Q: What is the target?

A: It is a Toprim domain-containing protein from the Asgard group of archaea, and the sequence may represent just one domain. The binder is a minibinder of 68 residues.

Q: Here is the target sequence: MYWKSNEKLEEYEKKLIEILQTLDDKYEDFIIIVEGKRDEQLLRDFGVEAPIIRTQAGKSRFQLVEEIARKAGKGGKILILTDFDSEGIEIAKSLSRALERYDVRVMRRLRLVIRKYMGPYRAIEELVALFKKKDFPK

The binder starts as: QEEIKDPDKEPTQEEFDAFRAAPPEIQEEVAARLGLSMSEINGEPDDENFQVAVLTFLVDQAKAAAAQ

Computed backbone of the complex, before any changes:
């Protein structure tokens, strides 16, 4: 069925949408790390304007970390939104550790808060399901 | 919300201890809401799933207290 379902947003889903739609209002000078193009596009669909770097861009881990640090800048903040499955969690952990030697701030608690409101969802790209809900805010 | 006031900070050891002291049925409810098994939330303090379970529990506790 391709048109909107009669399903309503759960309370945790409403909170997740609020968090994602207000990221740019609450935080300045931060960048976001995602895995792929679909994750990036979905964040843009929520209205996120912060710079996004994709881990799936053909770069070595070292090159990726250097790009992240350079783009964030001194004292810059980094929100890691790789998948919340075992592989994506390991990527987030590995990047956080590698970034410790740079003058940047990894937003570790915000990743946890977003994971909390993801409920059963495990990837940002899966949140396309929320746009199909009857009461999605527009 | 208070939960994102300090976006860099992970749960403290005291917060982990509070979750571990909760009744087993409360821990099971938290796991179910997160789509996790009990084994996925009874790991090491640096385990992301365990950290998320602790955060979820603390938020629930705060909401229950506010509703009194």
């Amino acid at each position: 069925m391709y048109w909107k379902s009669n399903e309503k947003l759960e309370e945790y889903e409403k909170k997740l949408i609020e968090i994602l739609q207000t990221l740019d209002d609450k935080y300045e000078d931060f960048i976001i790390i995602v895995e792929g193009k679909r994750d990036e596009q979905l964040l843009r669909d929520f209205g996120v304007e912060a710079p996004i770097i994709r881990t799936q861009a053909g770069k070595s881990r070292f090159q990726l970390v250097e790009e992240i640090a350079r783009k964030a800048g001194k004292g810059g903040k980094i929100l890691i939104l790789t998948d919340f499955d075992s592989e994506g969690i390991e990527i987030a952990k590995s990047l956080s550790r590698a970034l410790e030697r740079y003058d940047v701030r990894v937003m570790r608690r915000l990743r946890l808060v977003i994971r909390k409101y993801m409920g059963p969802y495990r990837a940002i790209e899966e949140l396309v399901a929320l746009f199909k809900k009857k009461d999605f805010p527009k | 919300q208070e939960e994102i006031k300090d976006p860099d900070k992970e749960p403290t050891q005291e917060e982990f201890d509070a979750f571990r002291a909760a009744p087993p049925e409360i821990q099971e409810e938290v796991a179910a809401r997160l789509g996790l098994s009990m084994s996925e939330i009874n790991g090491e303090p640096d385990d992301e799933n365990f950290q998320v379970a602790v955060l979820t529990f603390l938020v629930d506790q705060a909401k229950a207290a506010a509703a009194q």

Where do they meet?

A: The site centres on a largely helical stretch of the target from Met107 to Tyr117, rich in positive charge, with Tyr27, Ile89 and Lys93 nearby. The binder approaches with its N-terminal loop and its second and third helices. All structures and binding effects here are computed from modelled interfaces, and none is measured.

Q: What happens when the binder takes the replacements P7A and L34Y?

A: Predicted binding is reduced. In the N-terminal loop, Ala7 keeps proline's backbone hydrogen bonds to the target's Arg108, Arg109 and Leu110 but loses its contact with Met107. In helix 2, Tyr34 still meets target Lys116 but gives up leucine's backbone bonds to Arg115 and Arg122. Either loss could matter.

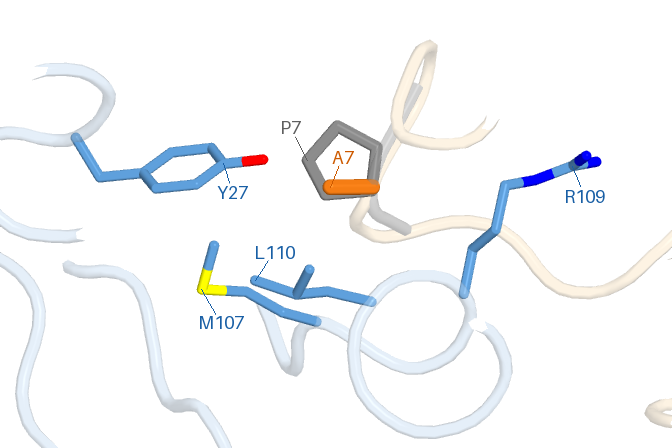
P7A beside target Tyr27, Met107, Arg109 and Leu110, with the old side chain gray, the new one orange and target residues blue. These views use one predicted model apiece and draw its polar contacts as dashes; the text follows the consensus of the predictions, so the two can differ.

Q: And R33Y with E48V?

A: Predicted binding is greatly reduced, and the variant has no reliable pose. Binder Arg33 only grazes the target, whereas Glu48, in helix 3, lies against target Ile89 and Leu112 and forms a salt bridge with Arg111. Valine has neither that reach nor that charge, making it the likelier cause.

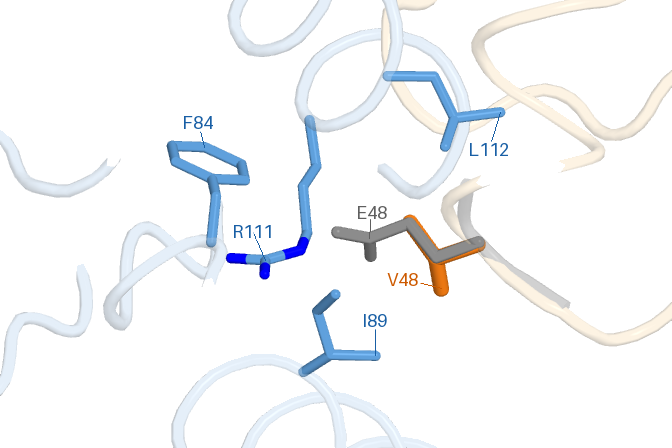
E48V, overlaid on the earlier pose, near target Ile89, Arg111 and Leu112.

Q: What about L34F, L36K and V52T?

A: They reduce predicted binding. Phe34 trades contacts with target Lys116 and Arg122 for a position against Arg115. Lys36 brings positive charge close to target Arg115 and Arg122, probably repelling them. Thr52, more polar than valine, loses touch with target Leu112.

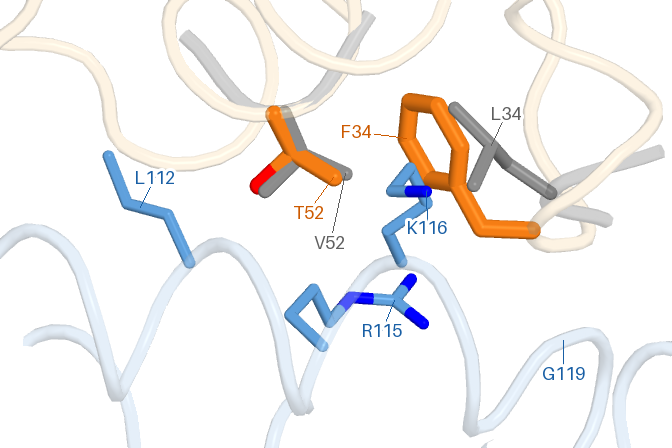
L34F and V52T with target Leu112, Arg115 and Lys116.

Q: How do E2D, L34Q and V59T fare?

A: Predicted binding is improved, and this variant becomes the current lead. Gln34 adds a hydrogen bond to the backbone of target Lys116, while Thr59 replaces valine's nonpolar contact with a hydrogen bond to the same lysine. Binder Glu48 and Asn49 also engage target Arg115. Position 2 makes no lasting contact either way, so the added polar pairing plausibly explains the gain.

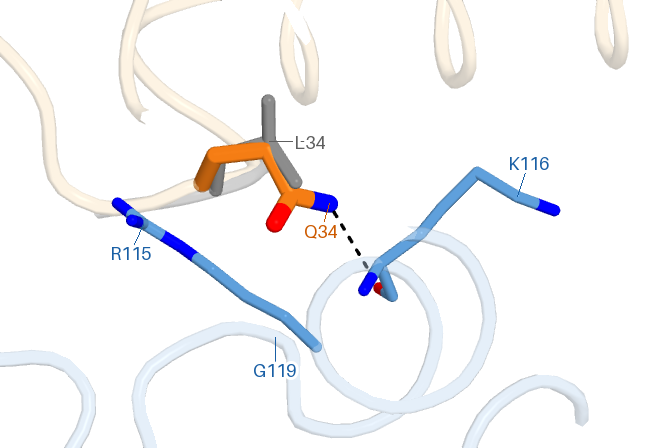
L34Q near target Arg115, Lys116 and Gly119.

Q: What do P11Q, E48F and V52W do to that lead?

A: They reduce predicted binding sharply, leaving no dependable pose. Binder Pro11 normally rests against target Leu112, Glu48 now pairs with both Arg111 and Arg115, and Val52 nestles by Arg115 and Lys116. Phenylalanine cannot form those salt bridges, and the bulky rings may crowd helix 3 off the surface.

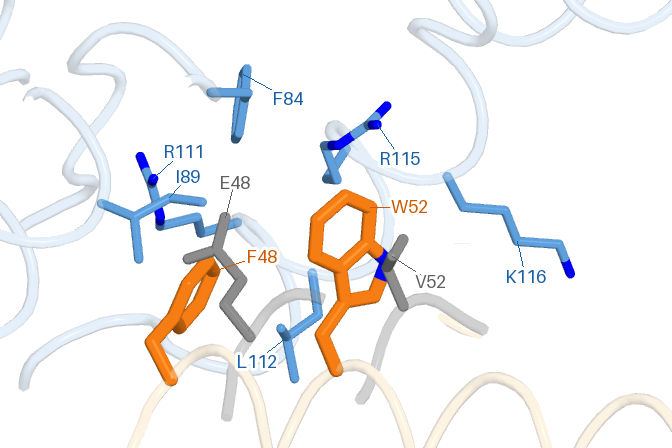
E48F and V52W with target Arg111, Leu112, Arg115 and Lys116.

Q: And I4R, P7R and E10D?

A: Here predicted binding is reduced. Arg4 loses isoleucine's contacts with target Lys26, Tyr27, Leu110 and Val113. Arg7 loses proline's backbone bonds and sits near the like charge of Lys26. The shorter Asp10 drops glutamate's salt bridge to target Arg108. Binder Glu3 loses contacts too, suggesting that the whole loop loosens.

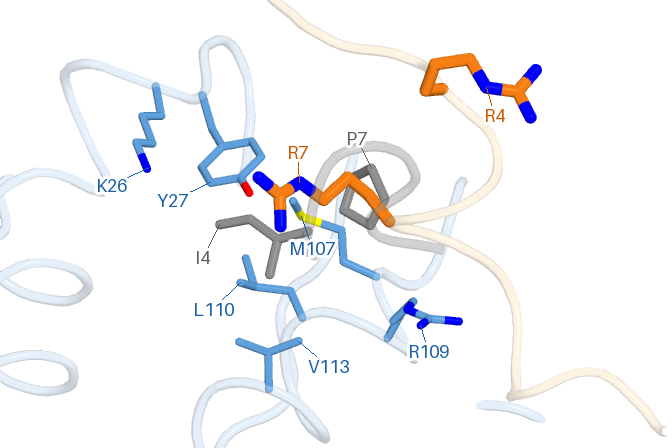
P7R and I4R near target Lys26, Tyr27, Met107 and Leu110.

Q: What follows from E3Q, E48D and L55Q?

A: A large reduction in predicted binding, with no trustworthy pose. Gln3 lacks the charge that pairs Glu3 with target Lys116, and Gln55 puts a polar group where leucine meets target Leu112. Asp48 keeps its charge but may be too short for the arginines. Their separate effects are unknown.

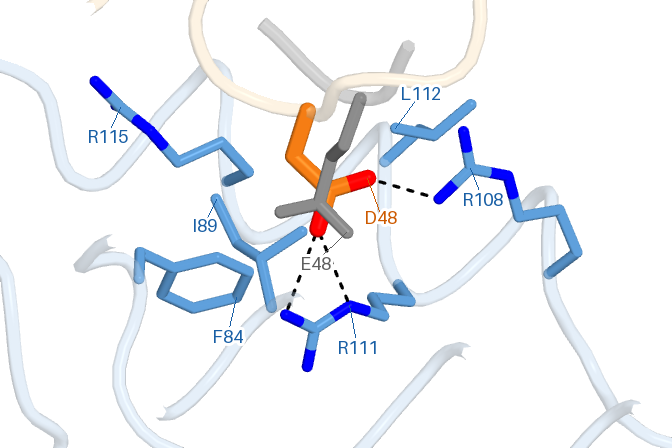
E48D beside target Ile89, Arg111, Leu112 and Arg115.

Q: How about E15R and G35M?

A: Predicted binding is reduced. Binder position 15 stays clear of the target. Met35 reaches target Pro120 and bonds through its backbone to Arg122, which glycine only brushes. However, the pose shifts, and binder Asp8 takes over Glu3's contacts with target Arg109, Val113 and Lys116. That rearrangement may cost more than the methionine adds.

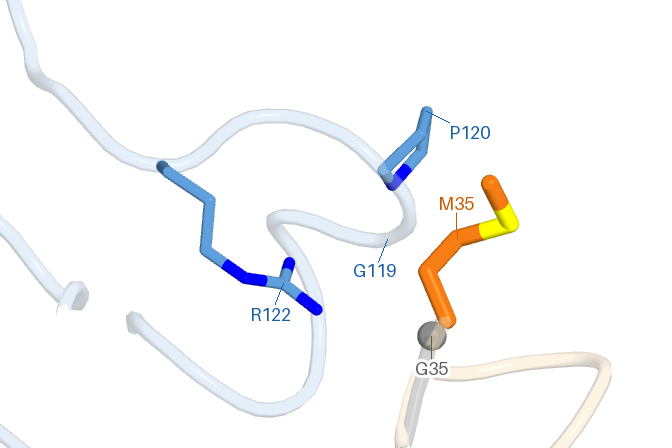
G35M with target Gly119, Pro120 and Arg122.

Q: What about P11F and R33Q?

A: This pair improves predicted binding and is carried into the current lead. Phe11 keeps proline's contact with target Leu112 and extends to Arg109, whose long side chain suits an aromatic neighbour. Gln33 makes no steady contact but removes a positive charge near a positive surface. Binder Leu55 also gains target Val113, although the loop loses backbone bonds to Arg109. Either replacement may contribute.

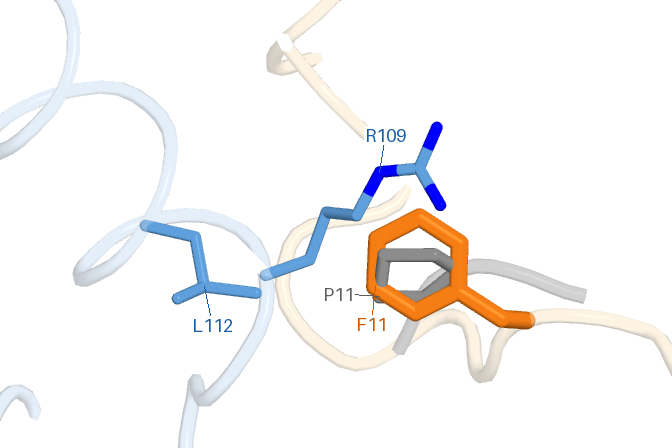
P11F next to target Arg109 and Leu112.

Q: What does V52P do alone?

A: Predicted binding is severely reduced, and the model cannot place the binder with confidence. Val52 sits within helix 3, against target Arg115 and Lys116. Proline cannot donate a backbone hydrogen bond, so it probably distorts the helix that presents Glu48 and Leu55.

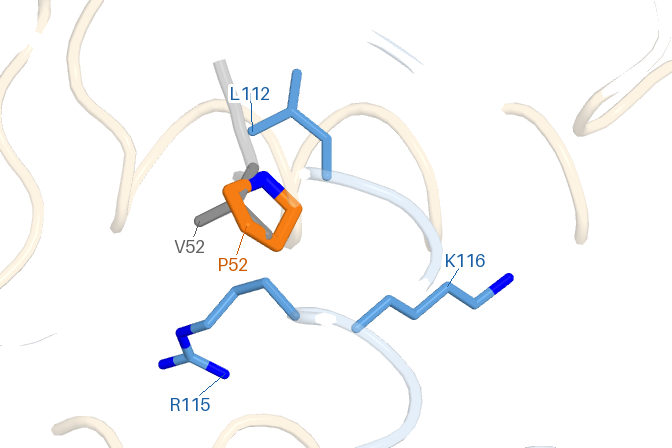
V52P near target Leu112, Arg115 and Lys116.

Q: And Q34S with L55A?

A: Together they greatly reduce predicted binding. Ser34 loses glutamine's contacts with target Lys116 and Arg122, and Ala55 loses leucine's with Leu112, Val113 and Lys116. Binder Gln51, Val52 and Thr59 shed contacts as well. The smaller side chains seem to leave the centre of the interface underfilled.

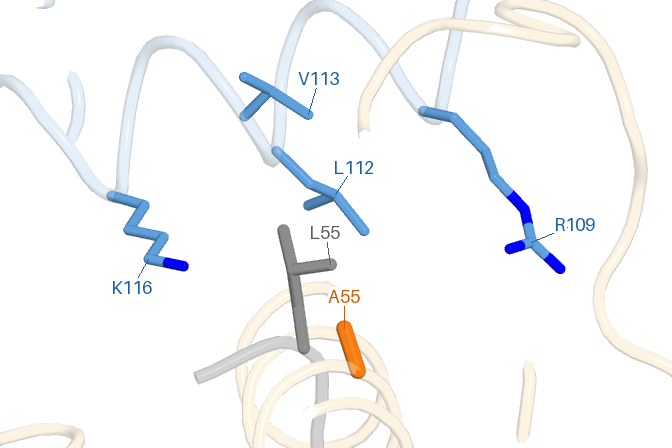
L55A with target Leu112, Val113 and Lys116.

Q: What comes of Q34L, N42T and T59K?

A: Predicted binding is essentially unchanged, and the current lead stays. Leu34 keeps the backbone bond to target Arg122 but leaves Lys116, while Lys59 lies along Lys116 as threonine does. Position 42 is off the interface. Binder Glu3 loses its links to target Lys116 and Tyr117 without an evident net cost. So neither Gln34 nor Thr59 appears indispensable.

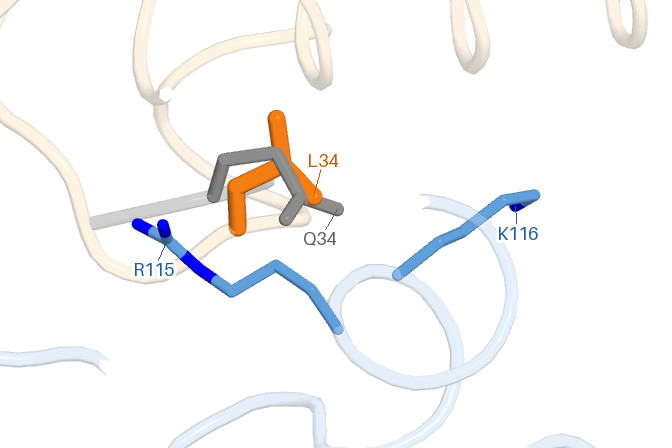
Q34L beside target Arg115 and Lys116.

Q: How do I4K, K9S and L55R fare?

A: Predicted binding is heavily reduced, with no credible pose. Binder Lys9 only skims target Arg109, but Ile4 and Leu55 cover nonpolar surface around Leu110, Leu112 and Val113. Positive charges at those positions, with target Lys26 and Lys116 close by, are likely a poor match.

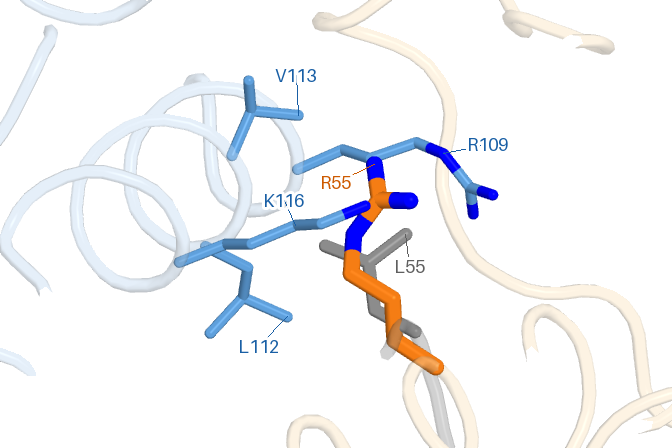
L55R near target Arg109, Leu112, Val113 and Lys116.

Q: What about I4Q alone?

A: It improves predicted binding and joins the current lead. Gln4 keeps the backbone bond to target Tyr27 and the contact with Lys26, while exchanging Leu110 and Val113 for Ile19. A flexible, uncharged side chain may suit this edge of the site, though the contacts do not fully explain the gain.

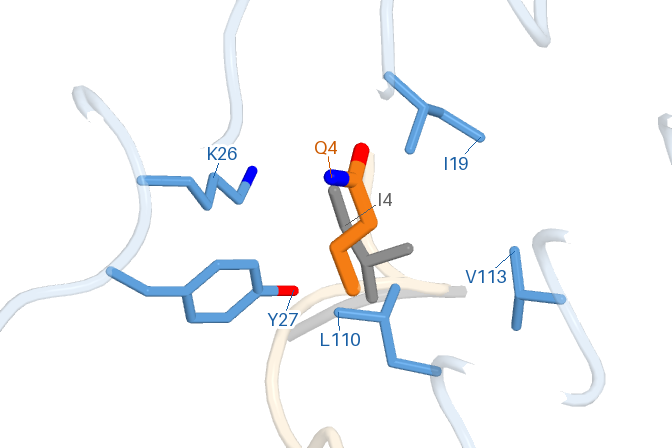
I4Q among target Ile19, Lys26, Tyr27, Leu110 and Val113.

Q: And K9D with T59D?

A: Predicted binding is much reduced. Asp9, like lysine, hardly meets target Arg109. Asp59 gains a salt bridge to target Lys116, but binder Glu3 loses its own, along with its contacts to Val113 and Tyr117. Binder Lys5 and Lys63 also end up near like charges. Asp59 may compete with Glu3 instead of adding to it.

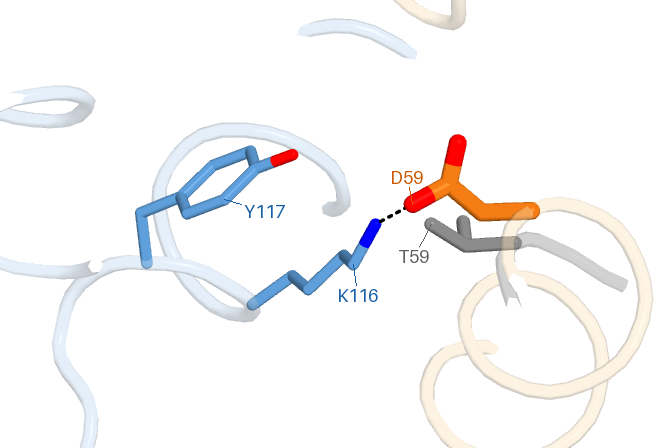
T59D with target Lys116 and Tyr117.

Q: What is the effect of Q1A, E10M and Q34E?

A: A steep reduction in predicted binding. Ala1 gives up only glancing contacts, and Met10 gains target Arg108 and Leu112. Glu34 swaps glutamine's hydrogen bond to the backbone of target Lys116 for a salt bridge with its side chain. Again binder Glu3 loses that partner, and Pro7 slips from target Leu110. Competition for the lysine is plausible but unproven.

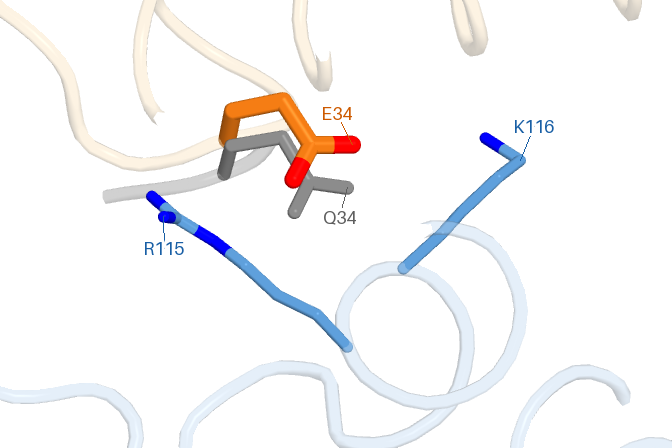
Q34E next to target Arg115 and Lys116.

Q: How about D8E and L36F?

A: Predicted binding is reduced. Glu8 keeps aspartate's salt bridge to target Arg105 and adds contact with Met107, while Phe36, like leucine, only grazes Arg115. These contacts do not account for the decline.

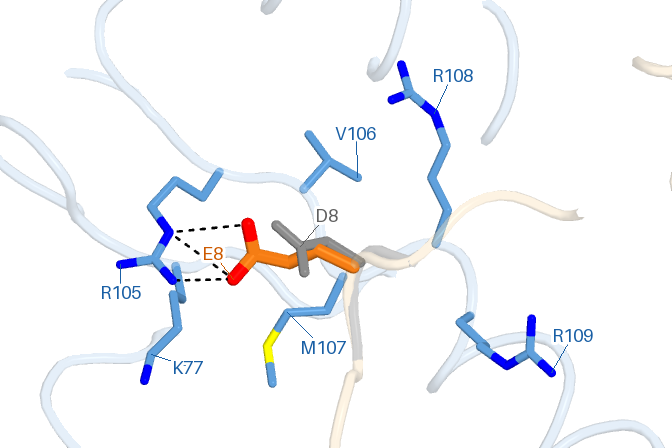
D8E near target Arg105, Val106 and Met107.

Q: And L36A alone?

A: With it, predicted binding is reduced. Ala36 loses just a faint contact with target Arg115, but binder Gln34 also loses its bond to Lys116, and Asp46 its salt bridge to Arg97. New contacts from Val52 and Thr56 do not compensate. Leu36 may support the binder's local shape, which would fit the declines in variants carrying lysine or phenylalanine there.

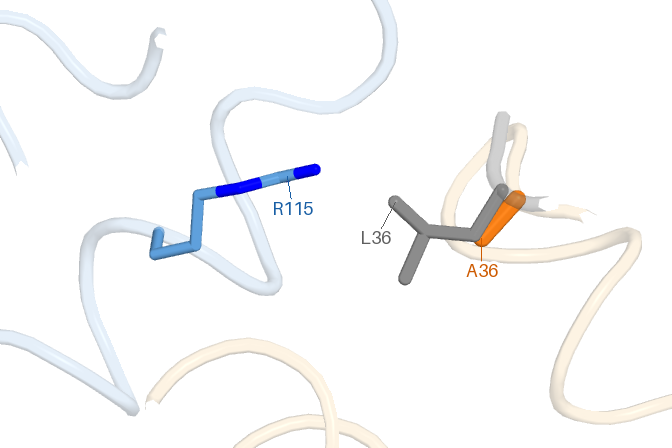
L36A beside target Arg115.

Q: Which design comes out best overall?

A: The lead carrying E2D, I4Q, P11F, R33Q, L34Q and V59T. Its predicted binding is greatly improved over the start, and its interface is modelled with confidence.

Its sequence is: QDEQKDPDKEFTQEEFDAFRAAPPEIQEEVAAQQGLSMSEINGEPDDENFQVAVLTFLTDQAKAAAAQ

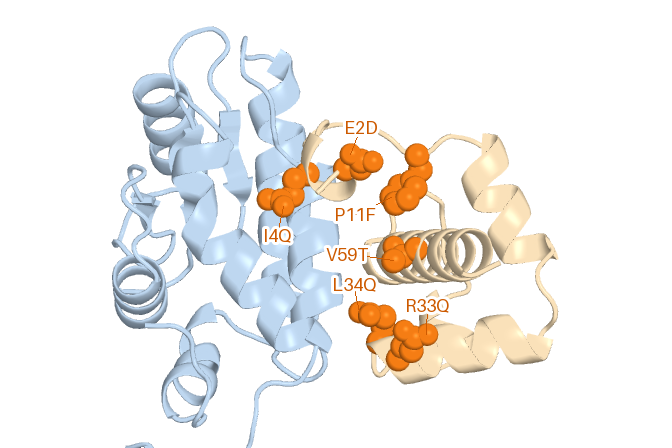
The final complex, with the target pale blue, the binder pale orange and side chains that differ from the start as orange spheres.

Q: What does this target want from a binder?

A: The predictions favor an intact helix 3, with Glu48 reaching the target's Arg111 and Arg115, a compact Val52, and a nonpolar Leu55 over Leu112 and Val113. Every variant that alters those positions fares worse, though mostly alongside other replacements.

In the N-terminal loop, they favor Pro7 bonding to the target's backbone, uncharged Gln4 near Lys26, and aromatic Phe11 against Arg109 and Leu112. Binder Glu3, Asp8 and Asp46 supply negative charge to target Lys116, Arg105, and Lys93 with Arg97, respectively. Position 34 accommodates glutamine or leucine, and Leu36 is worth keeping despite its slight contact.

They disfavor proline within helix 3, small or polar residues at 55, and positive charge at 4, 7, 36 or 55. Extra negative charge is no automatic gain either: variants with new acids beside target Lys116 form a salt bridge yet have much weaker predicted binding.